The target is a GrdX family protein from Catonella, or possibly one domain of it. Its site is a mostly helical surface where acidic and basic side chains lie beside a hydrophobic patch.

Target sequence: MKKKEVLIVTNNPLVKEKIGDSYNIDFIDGGIQDVMEKLRDMIHKGSKLLTHPLSGSVKPGQTPYKSVMIHVVEGNVDADSLLMIEDAIDNCKKFVKRVDEFREGTDEDKRFIDFTLISSGIESFEALK

The binder is a nanobody, which starts as: QVQLQESGGGLVQPGGSLRLSCAASGRTLSDRSFSWFRQAPGKEREFVAVAYRGGEPDFYADSVQGRFTVSRDDAKNTVYLQMNSLKPEDTAVYYCAIGLSTSSGTSITYWGQGTQVTVSA

A model of the two together, with the target as the first chain:
Amino acid sequence: MKKKEVLIVTNNPLVKEKIGDSYNIDFIDGGIQDVMEKLRDMIHKGSKLLTHPLSGSVKPGQTPYKSVMIHVVEGNVDADSLLMIEDAIDNCKKFVKRVDEFREGTDEDKRFIDFTLISSGIESFEALK
Amino acid sequence: QVQLQESGGGLVQPGGSLRLSCAASGRTLSDRSFSWFRQAPGKEREFVAVAYRGGEPDFYADSVQGRFTVSRDDAKNTVYLQMNSLKPEDTAVYYCAIGLSTSSGTSITYWGQGTQVTVSA
């Protein structure tokens, strides 16, 4: 799998800033649900998740940010990727919070946590090549 | 602990119809999306359909679009695959599946045992 076949789908501006020179970024100007729906559409066309959309200990209702690494490929629907994204979407609906339900002043910390999670996934991906 | 049990398979002539059921136990599934897959002998398992929970259109493989329909009965904790205009190439074992992820990022996939559908003259 070549690095150019990898895409990071993210709504996190910090990830775009820090990783965008190294990896292809699809920046989503929206919430976590918008990130999940973009991933779903790609998976429907045959793309395969490289990181889990609910990775780490941070659930959809505890942060407004999510970054996910996906192998861009066309073909048959990958069962593992589909089942993961179905669960992620269902969880987002179950735990959806309004923007005003997040504490003010925590946004930079939440951006950084998401950045560290996707950075760990990138390191694992690069170690396997 | 989720258990899935498919039923409703059988032998049918081309152009016929069948309705598959997938009954779930161990967990209420009214808040979950479900997927259907199939596997013909000597072939890899392939996606058939997904029934999303709310807001999203159901999605179908191109080979079944317009012929197959997913539905559910939450009171029975059961999901369905209505298969119309069946063709010999639809012959396969049909599976329902659900994925549940943990907070650690580990996925647990639950598959039913499968039900055989045979489309033959």

All structures and changes in binding here come from computation, not experiment. Residues are numbered sequentially along each chain, not by an antibody scheme. Each design is made from, and compared with, the best so far, called the baseline.

## Design 1

What is the predicted effect of R32S, S33T and G54F on binding? Strongly negative. In the baseline, CDR1's Arg32 forms salt bridges with target Asp87 and Asp90, Ser33 hydrogen-bonds to that same Asp90, and the Gly54 backbone in CDR2 bonds to target Lys93. The variant cannot be placed reliably. Losing the salt bridges is a plausible cause, but no mutation is tested alone.

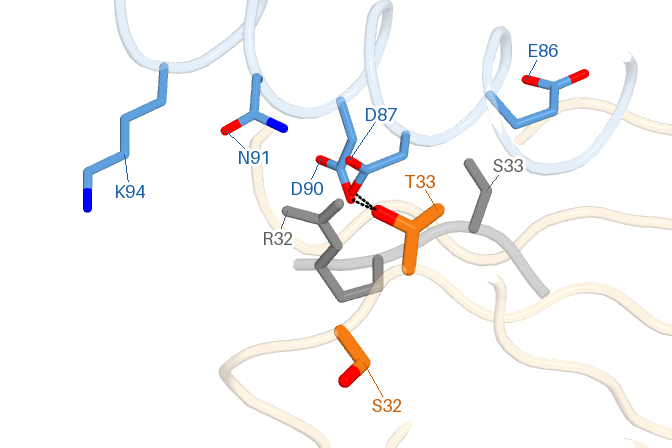
S33T and R32S near target Glu86, Asp87 and Asp90, with old side chains gray, new ones orange and target residues blue. Only one of the repeated predictions is pictured each time, with dashes for its possible hydrogen bonds; the description keeps to bonds found in a majority of the models.

## Design 2

Following T109N, how does the binder compare with the baseline? It is predicted to bind better. Thr109 in CDR3 rests against target Leu83. Asparagine keeps that contact and adds a hydrogen bond to target Asp80, probably because its amide reaches farther than threonine's hydroxyl. T109N joins the baseline.

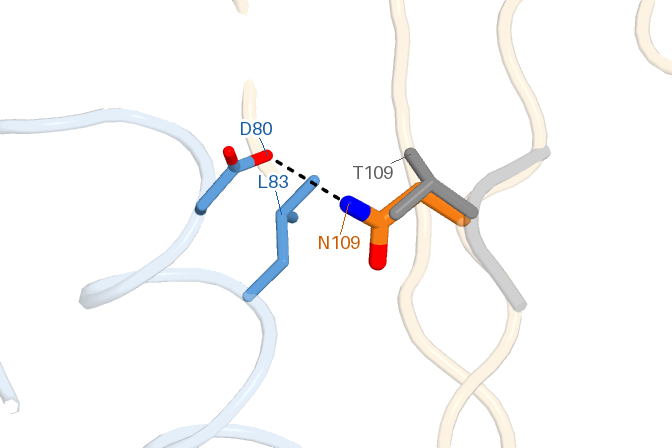
T109N beside target Asp80 and Leu83.

## Design 3

What is S35F likely to do to binding? It is expected to diminish it. Ser35 in CDR1 hydrogen-bonds to target Glu86, whereas phenylalanine meets target Asp109, Phe112 and Ile113 in a different pose. The ring may not fit the original interface.

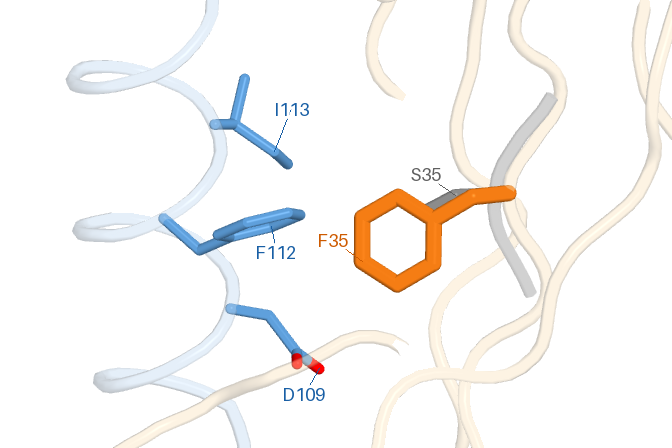
S35F near target Asp109, Phe112 and Ile113, with the old binder laid onto the new pose.

## Design 4

Is binding enhanced by E56T, G99Q and S107N? No, it is essentially unaltered in the prediction. Thr56 in CDR2 touches target Arg40, shedding both a repulsion from target Glu37 and a salt bridge to target Lys93. In CDR3, Gln99 lies against target Leu83, Met84 and Asp87, and Asn107 keeps serine's hydrogen bond to target His52. Gains and losses may cancel, and the baseline stays.

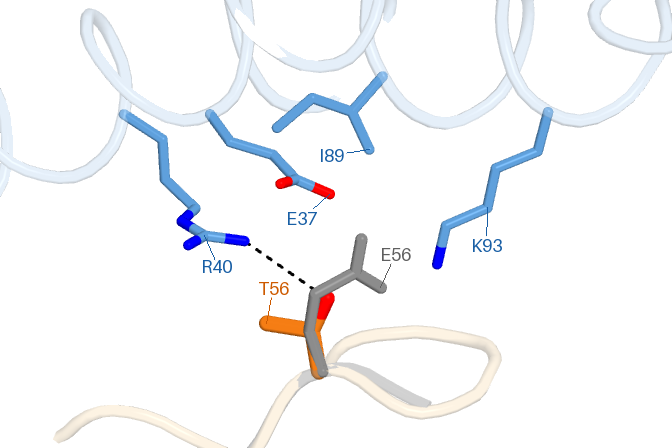
E56T among target Glu37, Arg40, Ile89 and Lys93.

## Design 5

Does S33H damage the interface? No, predicted binding holds. Histidine preserves serine's hydrogen bonds to target Asp90 and adds contact with target Asp87. Meanwhile, binder Tyr52 replaces Ser35 in bonding to target Glu86. The rearrangement brings no net gain and is not kept.

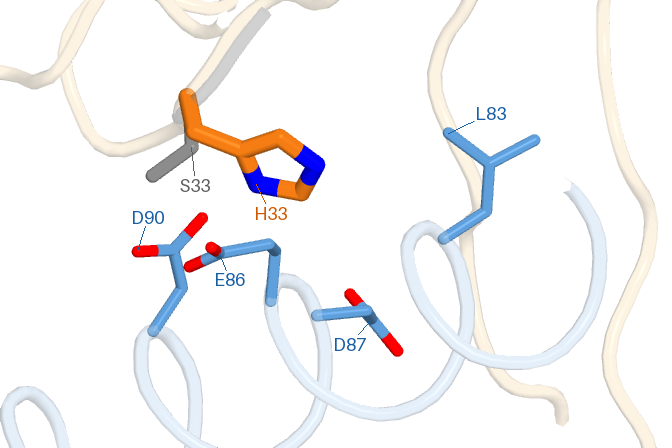
S33H beside target Glu86, Asp87 and Asp90.

## Design 6

What is the computed effect of S33A, G99K and S107R? Neutral. Ala33 loses the side-chain hydrogen bond to target Asp90 but keeps the backbone one. Lys99 settles against target Leu83, Met84 and Asp87, while Arg107 trades a hydrogen bond with target His52 for a salt bridge with that Asp87. Backbone bonds lost at binder Arg53 and Ser101 may offset these additions. The baseline is unchanged.

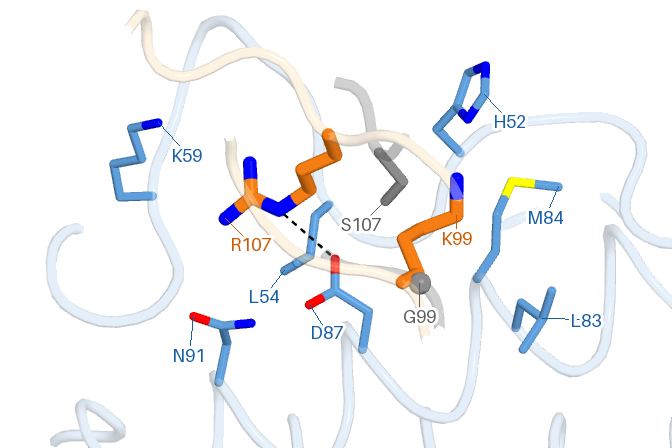
S107R and G99K near target His52, Leu54, Met84 and Asp87.

## Design 7

With G105T, how does the binder compare? It is modelled as binding comparably. Gly105 in CDR3 only grazes target Leu54 and Gly56, and threonine only grazes target His52. The position seems peripheral, and glycine stays.

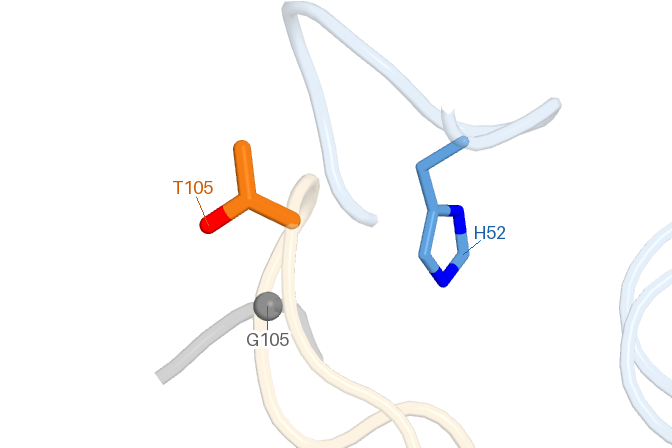
G105T near target His52, with the old binder laid onto the new pose.

## Design 8

What is V50H expected to do to binding? Diminish it sharply. Both valine and histidine at this CDR2 position contact target Glu86, but with histidine, binder Ser33 and Ser35 lose their hold on that glutamate. The larger, polar ring may disturb a snug fit.

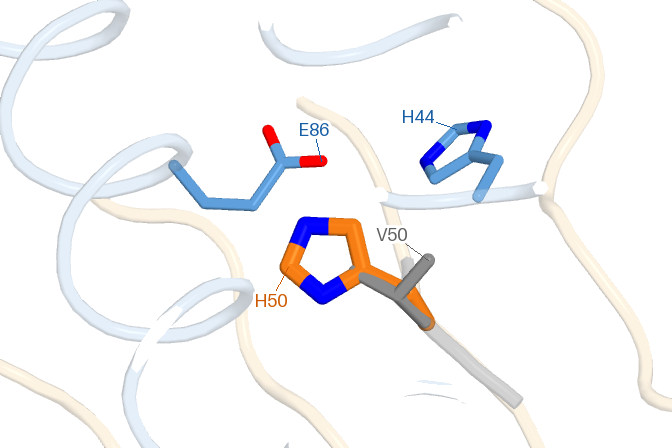
V50H beside target His44 and Glu86.

## Design 9

Does L100A enhance binding? No, predicted binding is greatly diminished. Leu100 in CDR3 merely brushes target Asp87, yet the alanine variant has no dependable pose. The contacts do not explain this; perhaps leucine supports the loop's shape.

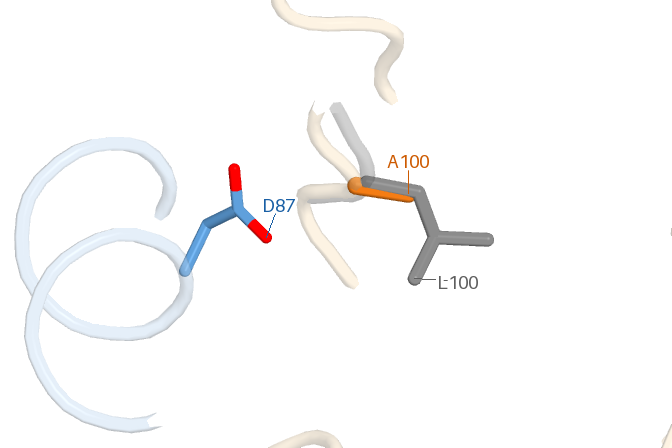
L100A near target Asp87, with the variant laid onto the baseline pose.

## Design 10

Does G99W harm the interface? Yes, binding is predicted to suffer badly. Binder Gly99 sits just within reach of target Leu83 and Asp87, and with tryptophan no convincing complex emerges. Flexible glutamine and lysine are tolerated here in combinations, so rigid bulk may be the problem.

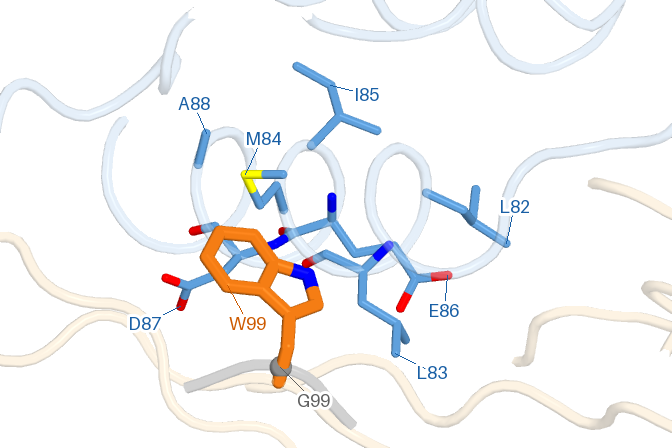
G99W near target Leu83, Met84 and Asp87, with the variant laid onto the baseline pose.

## Design 11

What effect do R32S, S33R and V50I have on predicted binding? A strongly negative one. The original residues engage target Glu86, Asp87 and Asp90, while the variant's placement is uncertain. Removing binder Arg32 again accompanies a large loss, though either other mutation could contribute.

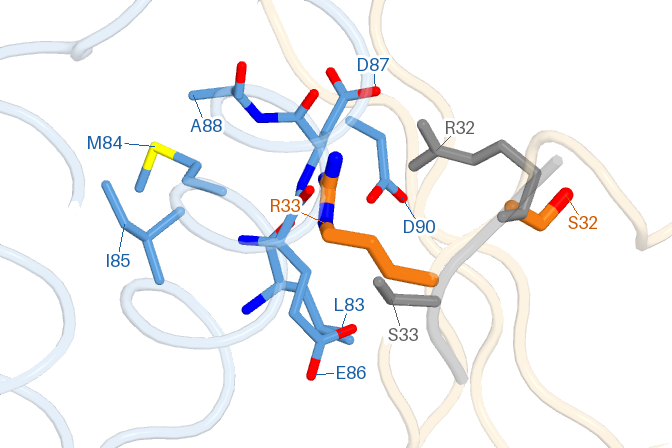
S33R and R32S near target Glu86, Asp87 and Asp90, with the variant laid onto the baseline pose.

## Design 12

After T106V, how does the binder compare with the baseline? Its computed binding is similar. Thr106 in CDR3 hardly reaches target His52, and valine makes no lasting contact. The hydroxyl appears dispensable, but the mutation is not carried forward.

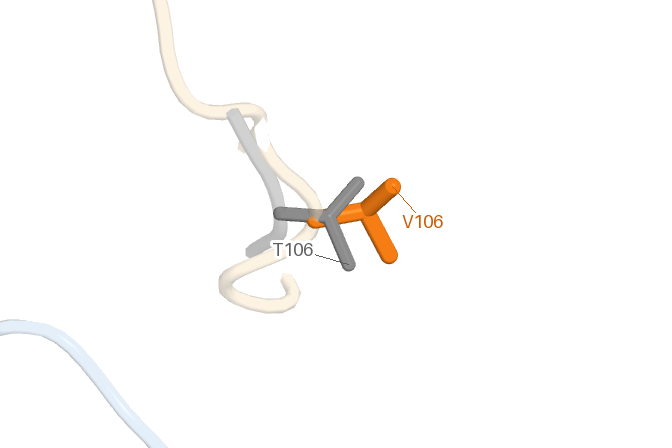
T106V, with no target residue close enough to draw.

## Design 13

What are S33R, R53K and G99S likely to do? They are predicted to weaken binding greatly. Arg33 gains salt bridges to target Glu86 and Asp90 but approaches the target's positive Arg40 and Lys93. Lys53 loses the backbone bond to that Lys93, and Ser99 touches target Leu83. Repulsion or crowding may outweigh the new bridges, although the mutations cannot be judged separately.

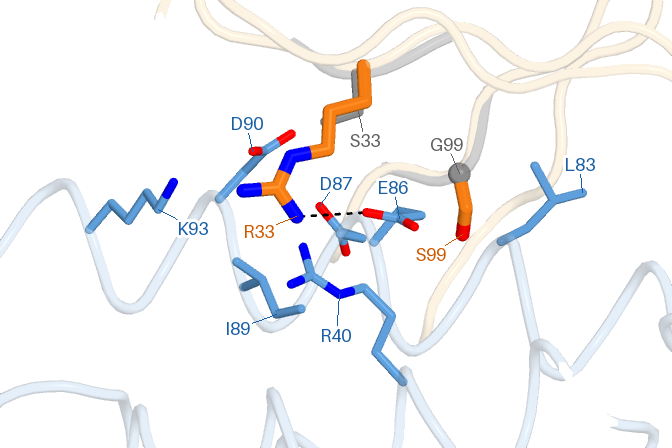
S33R and G99S among target Arg40, Leu83, Glu86, Asp90 and Lys93.

## Design 14

Is binding enhanced by F34V, Y52R and S107R? Yes, the prediction is enhanced binding. Like tyrosine, Arg52 in CDR2 contacts target Arg40 and hydrogen-bonds to target His44. It also forms a salt bridge with target Glu86, which may outweigh the like charge of Arg40 and binder Ser35's lost hydrogen bond.

Arg107 lies along target His52 and Met84, giving up serine's hydrogen bond. In CDR1, Phe34 scarcely meets target Glu86, and valine has no steady contact. The new bridge is an appealing explanation, but no variant isolates it. All three mutations enter the baseline.

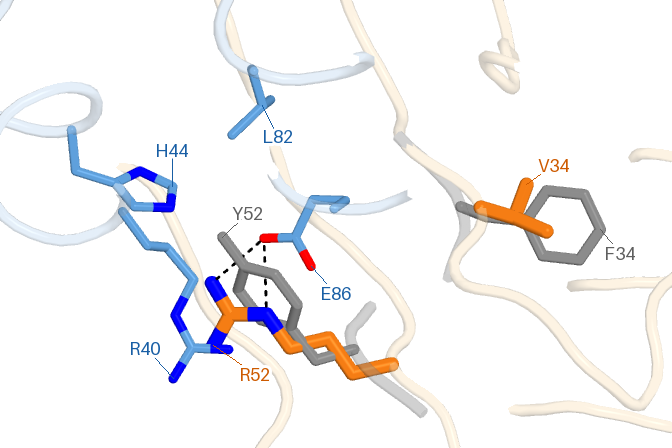
Y52R and F34V near target Arg40, His44, Leu82 and Glu86.

## Design 15

Does G99R damage the interface? No, binding is expected to hold. Where glycine makes little contact, arginine reaches target Leu83 and Met84 and forms a salt bridge with target Asp87. Binder Ser101 loses a hydrogen bond to that aspartate, so one interaction may simply replace another. Glycine stays.

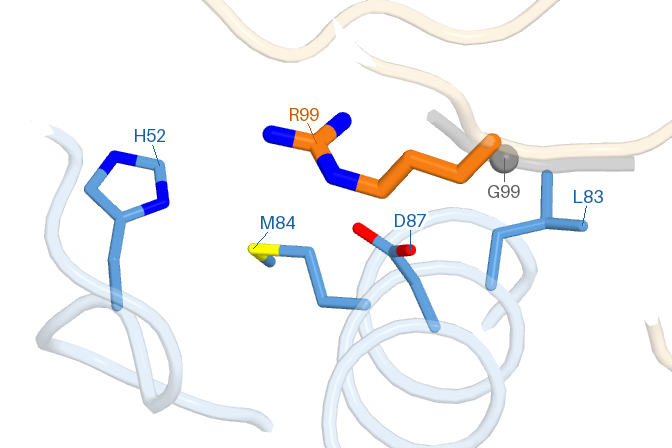
G99R beside target His52, Leu83, Met84 and Asp87.

## Design 16

What is the modelled effect of V50K on binding? Strongly negative. Valine simply rests against target Glu86, while lysine adds a salt bridge to it and a hydrogen bond to target His44. However, binder Arg52 loses its own bond to that histidine and its packing against target Arg40 and Glu86. As with V50H, a larger polar residue seems to unsettle its neighbors.

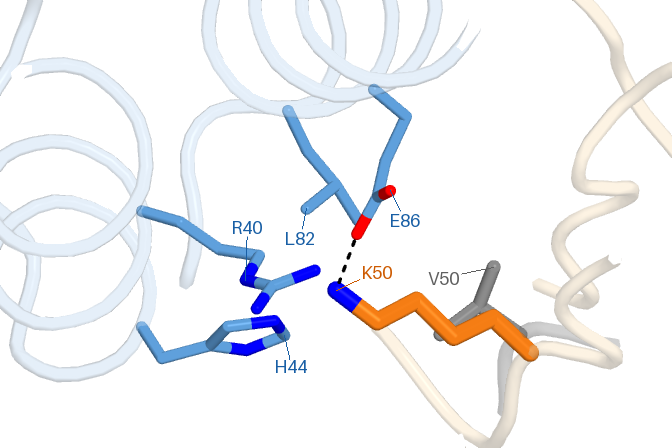
V50K among target Arg40, His44, Leu82 and Glu86.

## Design 17

Following S33R, R52K and F59Y, how does the binder compare? It is predicted to bind far worse. In the baseline, Ser33 holds target Asp90, Arg52 links target His44 and Glu86, and Phe59 in CDR2 leans on that histidine. The variant has no trustworthy pose. Every design containing S33R fares poorly, which casts suspicion on it without isolating it.

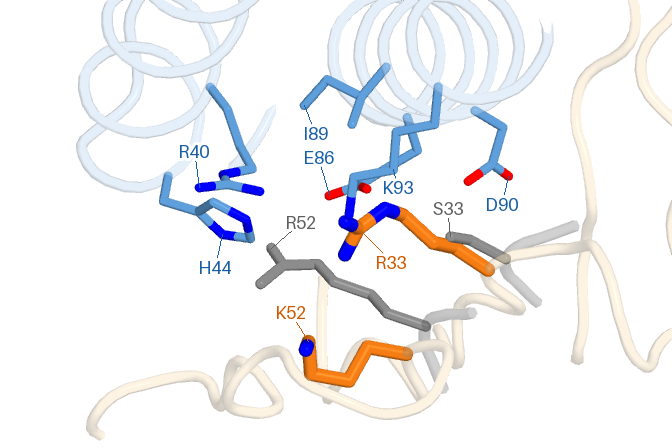
S33R and R52K near target Arg40, His44, Glu86 and Asp90.

## What the target wants

The best overall is Design 14, which carries F34V, Y52R, S107R and T109N. It has a confidently modelled interface and is predicted to bind far better than the start.

Final sequence: QVQLQESGGGLVQPGGSLRLSCAASGRTLSDRSVSWFRQAPGKEREFVAVARRGGEPDFYADSVQGRFTVSRDDAKNTVYLQMNSLKPEDTAVYYCAIGLSTSSGTRINYWGQGTQVTVSA

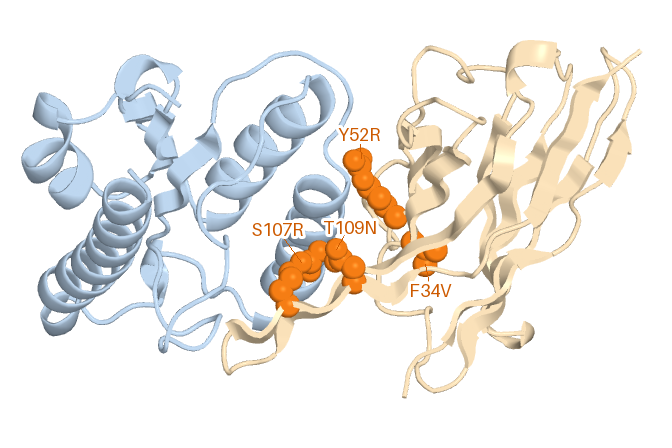
The final complex, with the target pale blue, the binder pale orange and the mutated side chains as orange spheres.

The predictions favor a binder that meets the target's acidic residues with well-placed positive charges and hydrogen-bond donors. Binder Arg32 pairs with target Asp87 and Asp90, and Arg52 with target Glu86. Asn109, the only mutation to help on its own, bonds to target Asp80, while small, polar Ser33 and Ser101 bond to target Asp90 and Asp87. The binder's acidic Asp31 and Glu56 answer the target's Lys94, Arg40 and Lys93.

Hydrophobic contacts complete the modelled interface, though they are largely untested. Binder Phe37, Phe47, Ala97 and Trp111 cover target Val77, Ala79, Leu82 and Leu83, and Phe59 meets target His44.

On the binder, the predictions also favor keeping compact Val50, a small residue at 35 and Leu100. They disfavor tryptophan at 99 and, less certainly, losing Arg32 or placing arginine at 33. Flexible side chains at 99 and the mutations tried at 105 and 106 make little difference. An added salt bridge is not expected to help when it displaces a neighbor's important contacts.